The target is a bacterial SCP2 domain-containing protein, or possibly one domain of it.

Target sequence: METHMSDINECLKAANDFKDKMNDNLKVRKLLKRWNPLIHFDTRDSDIKLSFGMSGGMAVSVESGHVGNAELTVTFPTAKDLVDMFYGKLDPTPMYLSGDILVKGHQADVIKLDAITMIIWPEK

Starting nanobody binder, numbered sequentially along its chain: QVQLQESGGGLVQAGGSLRLSCAASGNLEGVLYVGWYRQAPGKEREFVAGITLRGAYYADSVKGRFTISRDNAKNTVYLQMNSLKPEDTAVYYCAALDLEEDVWYWGQGTQVTVSS

Here is the predicted structure of the unmutated complex.
Amino acid sequence: METHMSDINECLKAANDFKDKMNDNLKVRKLLKRWNPLIHFDTRDSDIKLSFGMSGGMAVSVESGHVGNAELTVTFPTAKDLVDMFYGKLDPTPMYLSGDILVKGHQADVIKLDAITMIIWPEK
Amino acid sequence: QVQLQESGGGLVQAGGSLRLSCAASGNLEGVLYVGWYRQAPGKEREFVAGITLRGAYYADSVKGRFTISRDNAKNTVYLQMNSLKPEDTAVYYCAALDLEEDVWYWGQGTQVTVSS
């Protein structure tokens, strides 16, 4: 566990910023209206765990820890990588294909996460 | 509601080239990913290459030899396969993920056979 105990606070802030940005986007709501996951995120380099809930194409919860029963768990190499994904600074797809990001559950759901980031954080 | 039609397969000698095409039709509004997968006899279907709005992705076994591209005017995704090896022999499938319907669509496949 790193000495930077503020890493969970940074991850939670990033997750909440992602939630707010996607919830302002009608295209995300339309495209993902049938995708209602509870997602567990964690990291390998630290003891970061958070839960991200979606319903009807909207993010409805962000919580510290792995709460509830998630059908999808996504494990990032570092807390920075997780933060960067939420801000659209990191493309998770090649990291998933290389095995650097691990997915437990429906494997193609990382493509859905990337699609959200592409829609809400337009390139430059 | 999405239909995928592969073409371009065939028999080719090792070291040769083929270009596969995947023509998509129907309601493509929710389709943000198209990929190529292959299945050799007695093996599981495996990822070959994929394309999203961010760009192209490749399996390690085909990097440097295969190139995926798209022509949005024709709703067609291509797989250029160069330096083909006998190990590339498989049925190649085009797949599209429709995010709105949360469903995968698959083509019927096209056979690629690489002889030594």
């Amino acid at each position: 566990m790193e000495t930077h105990m503020s890493d969970i606070n940074e991850c939670l802030k990033a997750a909440n910023d992602f939630k707010d940005k996607m919830n302002d986007n009608l295209k995300v709501r339309k495209l993902l209206k049938r995708w209602n996951p509870l997602i567990h995120f964690d990291t390998r380099d630290s003891d970061i765990k958070l839960s991200f809930g979606m319903s009807g194409g909207m993010a409805v919860s962000v919580e510290s820890g792995h709460v509830g029963n998630a059908e999808l768990t996504v494990t990032f190499p570092t807390a920075k990588d997780l933060v960067d994904m939420f801000y659209g600074k990191l493309d998770p797809t090649p990291m998933y294909l290389s095995g650097d990001i691990l997915v437990k559950g429906h494997q193609a759901d990382v493509i859905k996460l990337d699609a959200i980031t592409m829609i809400i954080w337009p390139e430059k | 509601q999405v239909q995928l039609q592969e073409s371009g397969g065939g028999l080719v000698q090792a070291g040769g080239s083929l270009r596969l095409s995947c023509a998509a039709s129907g309601n493509l509004e929710g389709v943000l990913y198209v990929g190529w997968y292959r299945q050799a006899p007695g093996k599981e279907r495996e990822f070959v290459a994929g394309i999203t709005l961010r760009g192209a992705y490749y399996a390690d076994s085909v990097k440097g030899r295969f190139t995926i591209s798209r022509d949005n005017a024709k709703n067609t995704v291509y797989l250029q396969m160069n330096s083909l090896k006998p190990e590339d022999t498989a049925v190649y499938y085009c797949a599209a993920l429709d995010l709105e319907e949360d469903v995968w669509y698959w083509g019927q496949g096209t056979q690629v056979t690489v002889s030594s």

Every structure and binding effect described here is computed rather than measured.

## Step 1: Leu97→Ile

Could Leu97→Ile cost the binder some of its grip on the target? No, the predicted grip stays about the same. This CDR3 side chain moves from target Ile111 to target Ala108, while binder Leu99 loses touch with target Leu32. The isomer seems to rearrange the hydrophobic packing without improving it. The starting design remains the template, the best design so far, on which each new step builds.

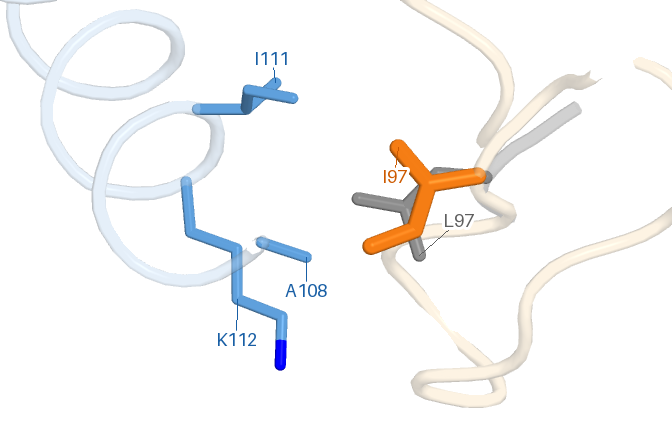
Leu97→Ile near target Ala108, Ile111 and Lys112, with the old side chain gray, the new one orange and target residues blue. In every panel, a dashed line is a polar contact in that particular model; the description keeps to bonds found in a majority of the models.

## Step 2: Tyr33→Arg

Compared with the template, does Tyr33→Arg improve binding? No, predicted binding declines. The CDR1 tyrosine rests against target Ile111, whereas the arginine variant cannot be placed reliably. A flexible, charged side chain is probably a poor replacement for a ring on this hydrophobic spot, and tyrosine stays.

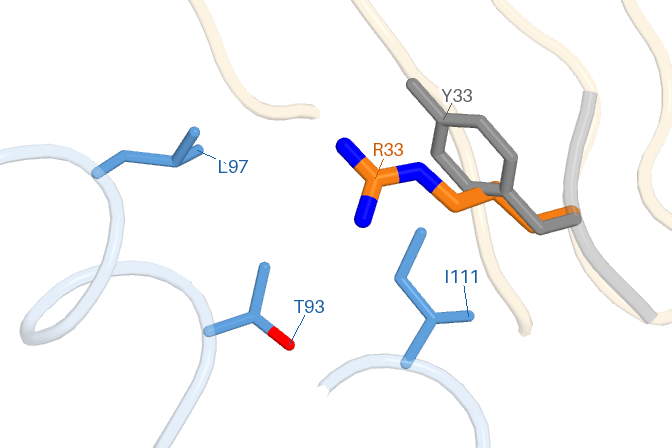
Tyr33→Arg, shown with target Thr93, Leu97 and Ile111.

## Step 3: Leu32→Arg and Arg54→Val

Does the binder lose or gain affinity with Leu32→Arg and Arg54→Val? It loses predicted affinity, and neither is kept. Binder Leu32, in CDR1, only grazes the target. Arg54, in CDR2, forms salt bridges with target Asp91 and Asp114, hydrogen-bonds to Thr117 and lies against Met118. Valine cannot supply those polar bonds, a plausible cause, but the substitutions come together and the variant's binding geometry is uncertain.

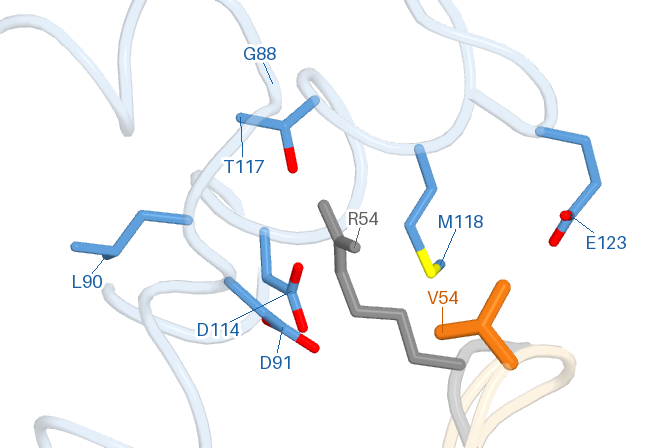
Arg54→Val, shown with target Asp91, Asp114, Thr117 and Met118.

## Step 4: Glu100→Pro

Say we put Glu100→Pro into the binder: gain, loss or no real change? No real change is predicted, so the template stands. Proline keeps this CDR3 position against target Leu31 but gives up the backbone hydrogen bond to it, along with the contact with target Lys30. Its rigid ring may compensate by steadying the loop.

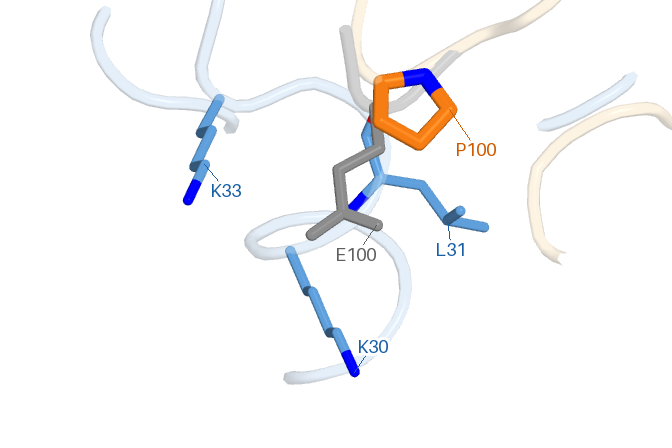
Glu100→Pro beside target Lys30, Leu31 and Lys33.

## Step 5: Tyr57→Leu

Does Tyr57→Leu make the association less stable? No, modelled stability is about the same, and the template is unchanged. The CDR2 tyrosine hydrogen-bonds to target Asp91 and covers Thr93 and Pro94. Leucine lets go of the aspartate but keeps the other packing, and binder Leu53 now reaches target Ala115. The hydrogen bond looks dispensable.

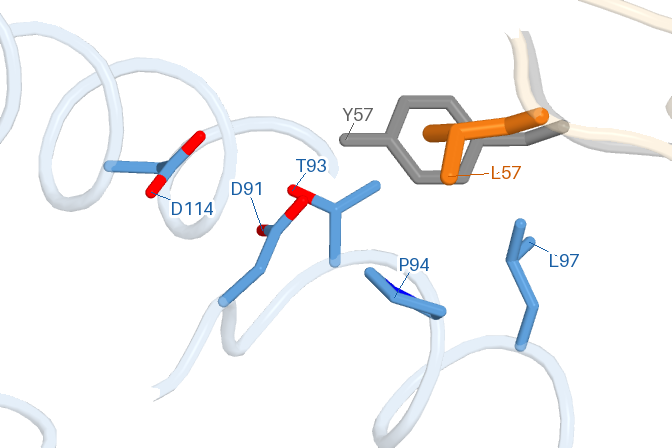
Tyr57→Leu beside target Asp91, Thr93 and Pro94.

## Step 6: Leu53→Arg and Glu100→Gln

Does pairing Leu53→Arg with Glu100→Gln help or hurt? Neither, by prediction, so both are set aside. In CDR2, Leu53 hardly reaches target Met118, while arginine lies against it and hydrogen-bonds to its backbone. Binder Gln100 keeps the backbone bond to target Leu31 but loses Lys30. These effects may cancel, or each may be small.

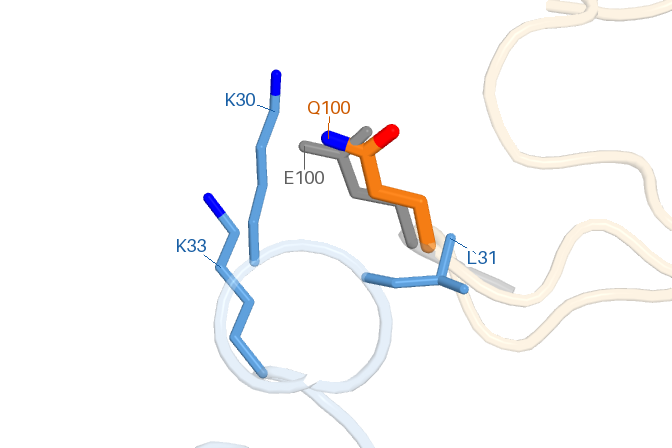
Glu100→Gln beside target Lys30, Leu31 and Lys33.

## Step 7: Leu32→Tyr and Tyr33→Trp

Could Leu32→Tyr with Tyr33→Trp loosen the binder's grip? No, the predicted grip tightens greatly, and this becomes the template. Binder Leu32 merely brushes target Leu31, Ala115 and Ile119, but tyrosine settles onto target Ile111 and Ala115 and hydrogen-bonds to Asp114. Next door, Trp33 keeps the contact with target Ile111 and adds Thr93.

Larger rings seem to suit this helical surface, covering its hydrophobic side chains while the tyrosine hydroxyl finds an acidic partner. The gain belongs to the pair, since neither is tested alone.

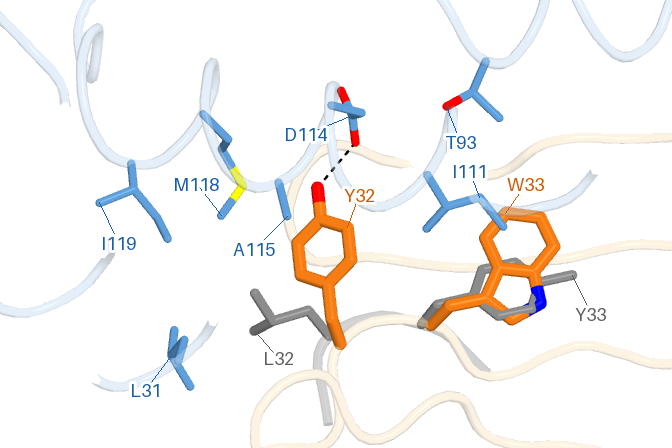
Leu32→Tyr and Tyr33→Trp with target Thr93, Ile111, Asp114 and Ala115.

## Step 8: Leu53→Pro

Does Leu53→Pro improve on the new template? Yes, predicted binding improves, and proline is carried forward. Both residues sit against target Met118, so the local contact does not explain the gain. Elsewhere, binder framework residue Tyr37 gains a hydrogen bond to target Gln107. Proline restricts the backbone and may hold CDR2 in a shape that seats the binder better.

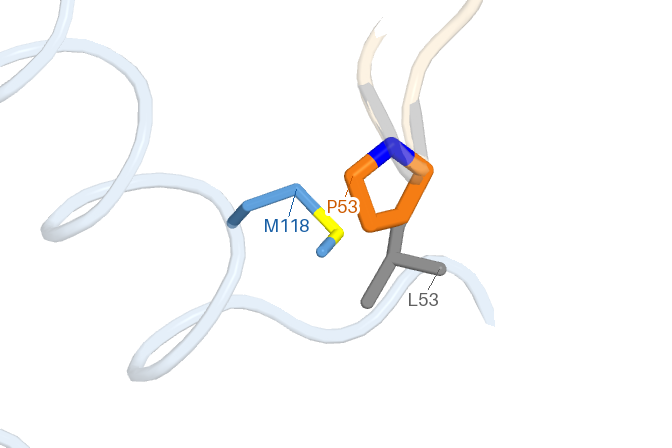
Leu53→Pro beside target Met118.

## Step 9: Tyr57→Phe and Glu101→Gly

Is affinity lost or gained with Tyr57→Phe and Glu101→Gly? Neither, in the prediction, and the template stays. Phenylalanine lacks the hydroxyl that bonds to target Asp91 but still covers target Thr93, Pro94 and Leu97. Glycine removes a CDR3 salt bridge to target Arg34, while binder Arg54 gains a hydrogen bond to the backbone of target Asp114. The lost bonds appear minor or compensated.

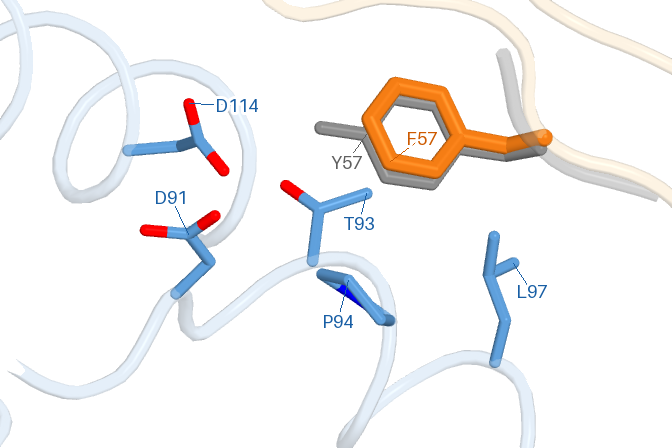
Tyr57→Phe with target Asp91, Thr93, Pro94 and Leu97.

## Step 10: Trp33→Phe

Suppose we introduce Trp33→Phe: gain, loss or no real change? A large predicted loss, so tryptophan stays. Phenylalanine still touches target Ile111, but binder Tyr37 loses its bond to target Gln107 and binder Leu97 leaves target Ala108, although binder Leu99 picks up target Lys112. Being aromatic is apparently not enough here. Tryptophan's broader ring may set how the surrounding interface fits.

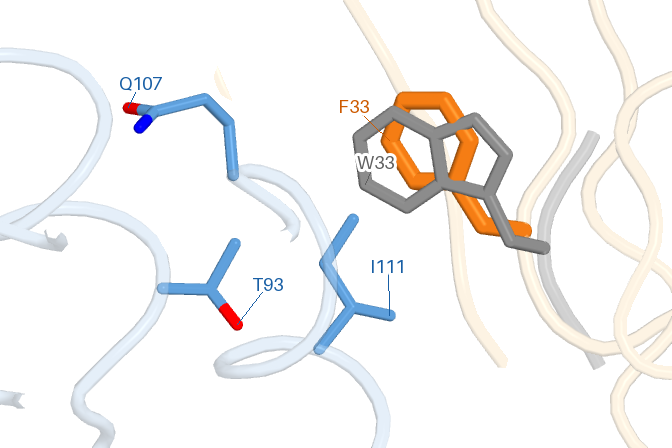
Trp33→Phe with target Thr93, Gln107 and Ile111.

## Step 11: Tyr57→Asn and Leu99→Pro

Do Tyr57→Asn and Leu99→Pro destabilize the association? Yes, it is predicted to be far less stable, and both are dropped. In the template, Tyr57 covers the patch around target Pro94, and Leu99 in CDR3 nestles against target Leu31 and Leu32. The variant has no trustworthy bound structure. Asparagine offers less hydrophobic surface and proline could distort CDR3, but this step cannot separate them.

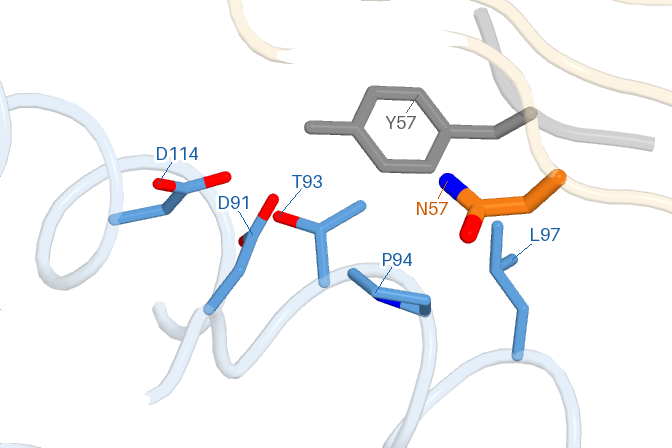
Tyr57→Asn, shown with target Asp91, Thr93, Pro94 and Leu97.

## Step 12: Tyr57→Leu

Does Tyr57→Leu help or hurt on the current template? Neither, as computed, so tyrosine remains. Leucine preserves the packing against target Thr93, Pro94 and Leu97 while losing Asp91, and binder Arg54 gains a bond to the backbone of target Asp114. As in step 5, this position seems to manage without a ring or hydroxyl.

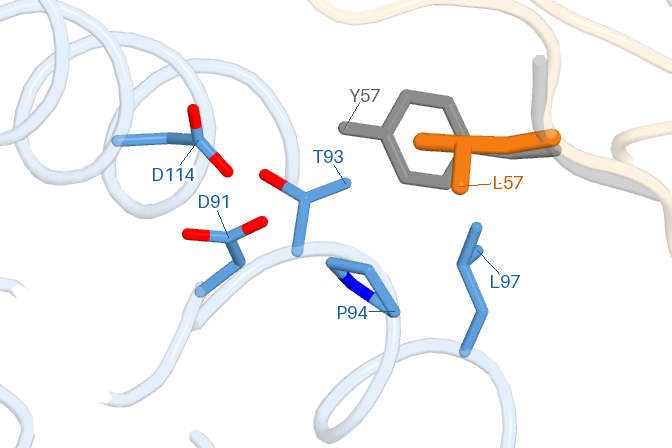
Tyr57→Leu with target Asp91, Pro94, Leu97 and Asp114.

## Step 13: Leu99→Trp and Asp102→Glu

Could Leu99→Trp with Asp102→Glu cost the binder some grip? Yes, the predicted grip loosens sharply, and the pair is discarded. In the template's CDR3, Leu99 meets target Leu31 and Leu32, while Asp102 touches target Arg34 and forms a salt bridge with Lys112. Tryptophan may be too bulky, or the longer glutamate may misplace the charge. Without a reliable placement for the variant, both remain guesses.

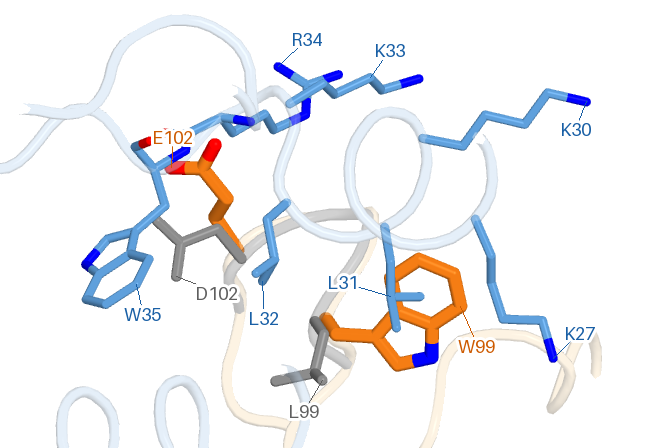
Leu99→Trp and Asp102→Glu laid onto the template's pose, with target Leu31, Leu32 and Arg34.

## Step 14: Tyr57→Asn

Does Tyr57→Asn alone bind better than the template? No, predicted binding is on a par, and it is not adopted. Asparagine retains only the contact with target Leu97. Binder Arg54 trades packing against target Asp114 for a bond to its backbone, and binder Glu100 loses its packing against target Leu31. Since even this small polar residue is tolerated, Leu99→Pro becomes the likelier cause of the loss in step 11.

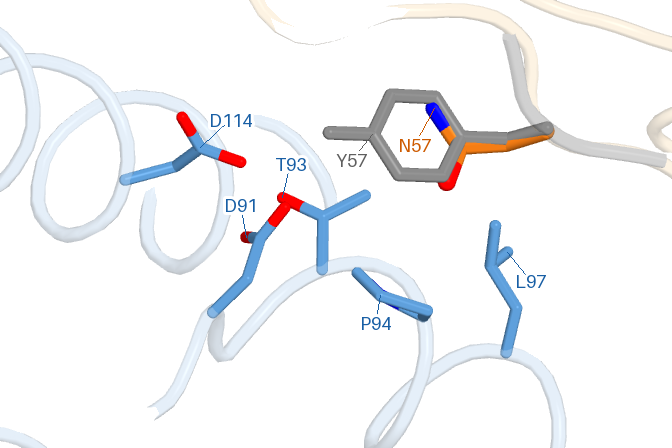
Tyr57→Asn with target Asp91, Pro94, Leu97 and Asp114.

## Step 15: Tyr32→Pro and Arg54→Met

Does a variant with Tyr32→Pro and Arg54→Met lose or gain affinity? It loses a great deal of predicted affinity, so the template holds. Both original residues make polar bonds to target Asp114, and the arginine also pairs with target Asp91. Proline has no hydroxyl and methionine no charge, which probably leaves this acidic patch poorly matched, though the variant's contacts are too uncertain to read.

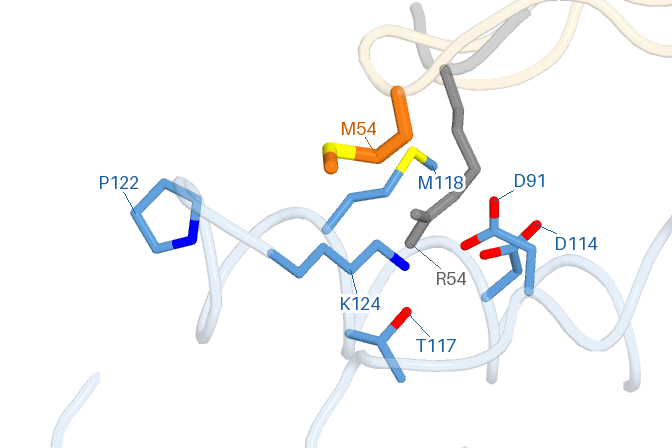
Arg54→Met, shown with target Asp91, Asp114, Thr117 and Met118.

## Step 16: Pro53→Leu and Glu101→Asn

Say we combine Pro53→Leu with Glu101→Asn: gain, loss or no real change? A large computed loss, and neither is kept. Leucine still contacts target Met118, asparagine gives up the salt bridge to target Arg34, and binder Tyr57 loses its packing against target Asp91. Steps 8 and 9 cast more suspicion on removing the proline, but the contacts do not explain the size of the drop.

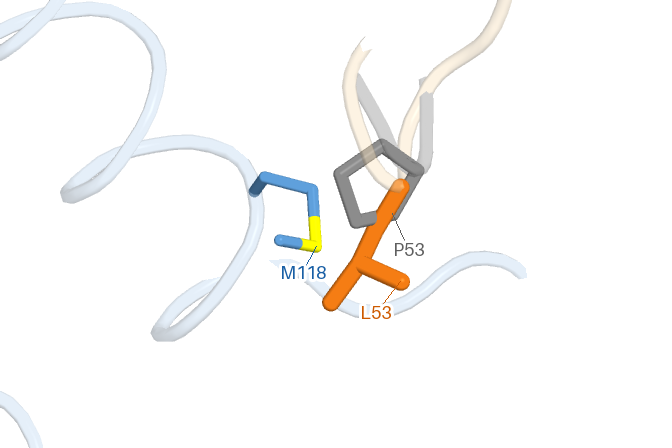
Pro53→Leu beside target Met118.

## Step 17: Tyr32→Leu and Arg54→Gly

Do Tyr32→Leu and Arg54→Gly make the complex less stable? Yes, modelled stability falls, leaving the template in place. Leucine touches target Leu31 instead of Ile111, Asp114 and Ala115. Glycine loses the arginine's polar network and only skims target Met118. Elsewhere, binder Leu99 gains target Lys112, and binder Tyr57 loses packing against target Asp91. Abandoning the acidic patch is again a likely cause, with each substitution's share unknown.

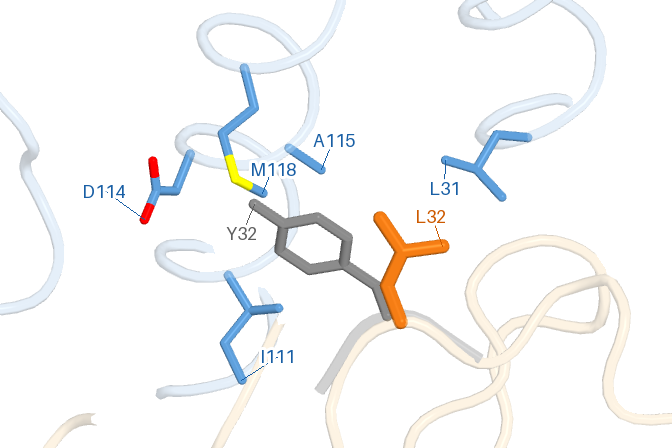
Tyr32→Leu with target Leu31, Ile111, Asp114 and Ala115.

## Step 18: Gly55→Ala and Leu97→Phe

Does Gly55→Ala with Leu97→Phe help or hurt? It helps predicted binding, and both join the template. Binder Phe97 keeps the leucine's contacts with target Ala108 and Ile111 and extends to Lys112. Nearby, binder Leu99 adds target Lys112 and Ala115, and binder Glu100 gains a salt bridge to target Lys30.

The larger ring plausibly fills space along the helix and settles CDR3. Position 55 makes no consistent target contact before or after, but alanine could contribute by stiffening CDR2.

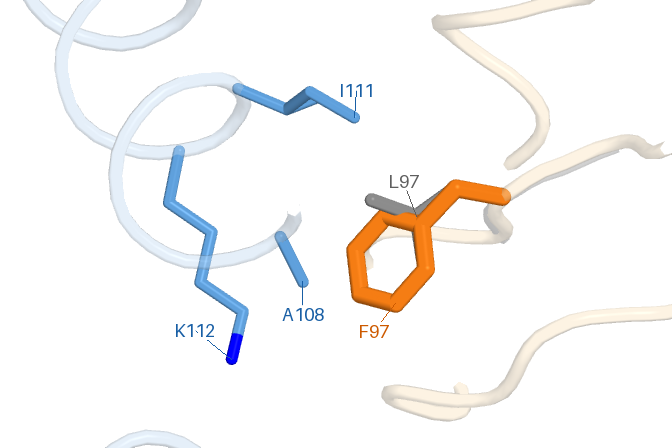
Leu97→Phe with target Ala108, Ile111 and Lys112.

## Step 19: Leu99→Asn and Glu100→Phe

Could Leu99→Asn and Glu100→Phe weaken the grip? Yes, the predicted grip loosens, and the pair is dropped. Binder Leu99 spans target Leu31, Leu32, Lys112 and Ala115, of which asparagine keeps only Leu31. Phe100 still rests on target Lys30 and Leu31, but lacks the glutamate's salt bridges to target Lys30 and Lys33 and its backbone hydrogen bonds to Leu31 and Arg34. Lost hydrophobic cover and lost polar bonds could both matter.

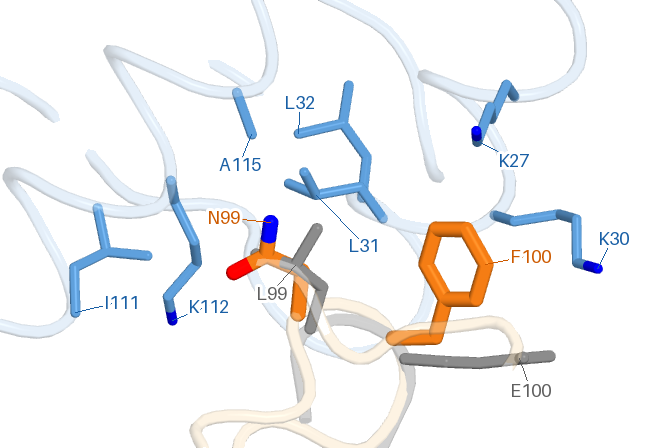
Leu99→Asn and Glu100→Phe with target Lys30, Leu31, Leu32, Lys112 and Ala115.

## What this target wants

The best design comes from step 18 and is predicted to bind far better than the start, with a confidently modelled interface. It carries Leu32→Tyr, Tyr33→Trp, Leu53→Pro, Gly55→Ala and Leu97→Phe.

Final sequence: QVQLQESGGGLVQAGGSLRLSCAASGNLEGVYWVGWYRQAPGKEREFVAGITPRAAYYADSVKGRFTISRDNAKNTVYLQMNSLKPEDTAVYYCAAFDLEEDVWYWGQGTQVTVSS

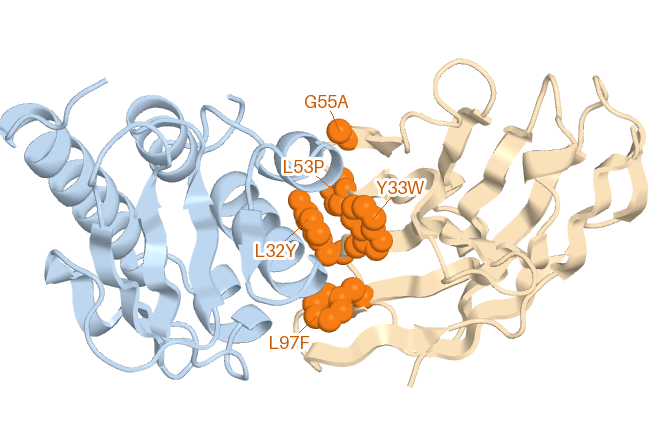
The final complex, with the target pale blue, the binder pale orange and side chains that differ from the start as orange spheres.

The predictions favor large aromatic side chains around target Ile111, supplied by binder Tyr32, Trp33 and Phe97. They also favor a medium-sized hydrophobic residue, leucine, at binder position 99, bridging target Leu31 and Leu32 to the helix bearing Lys112 and Ala115. Proline is preferred at binder position 53, perhaps for loop shape.

Around that core, the favored design matches charges. Binder Arg54 faces target Asp91 and Asp114, while the acidic binder residues 100 to 102 face target Lys30, Lys33, Arg34 and Lys112. Not every polar bond appears essential: binder position 57 accepts leucine, phenylalanine or asparagine, and some replacements at 100 and 101 are tolerated, though without gain.

The predictions argue directly against arginine or phenylalanine at binder position 33. They also discourage removing Arg54 or Tyr32, or putting proline, tryptophan or asparagine at position 99, although those warnings rest on paired substitutions.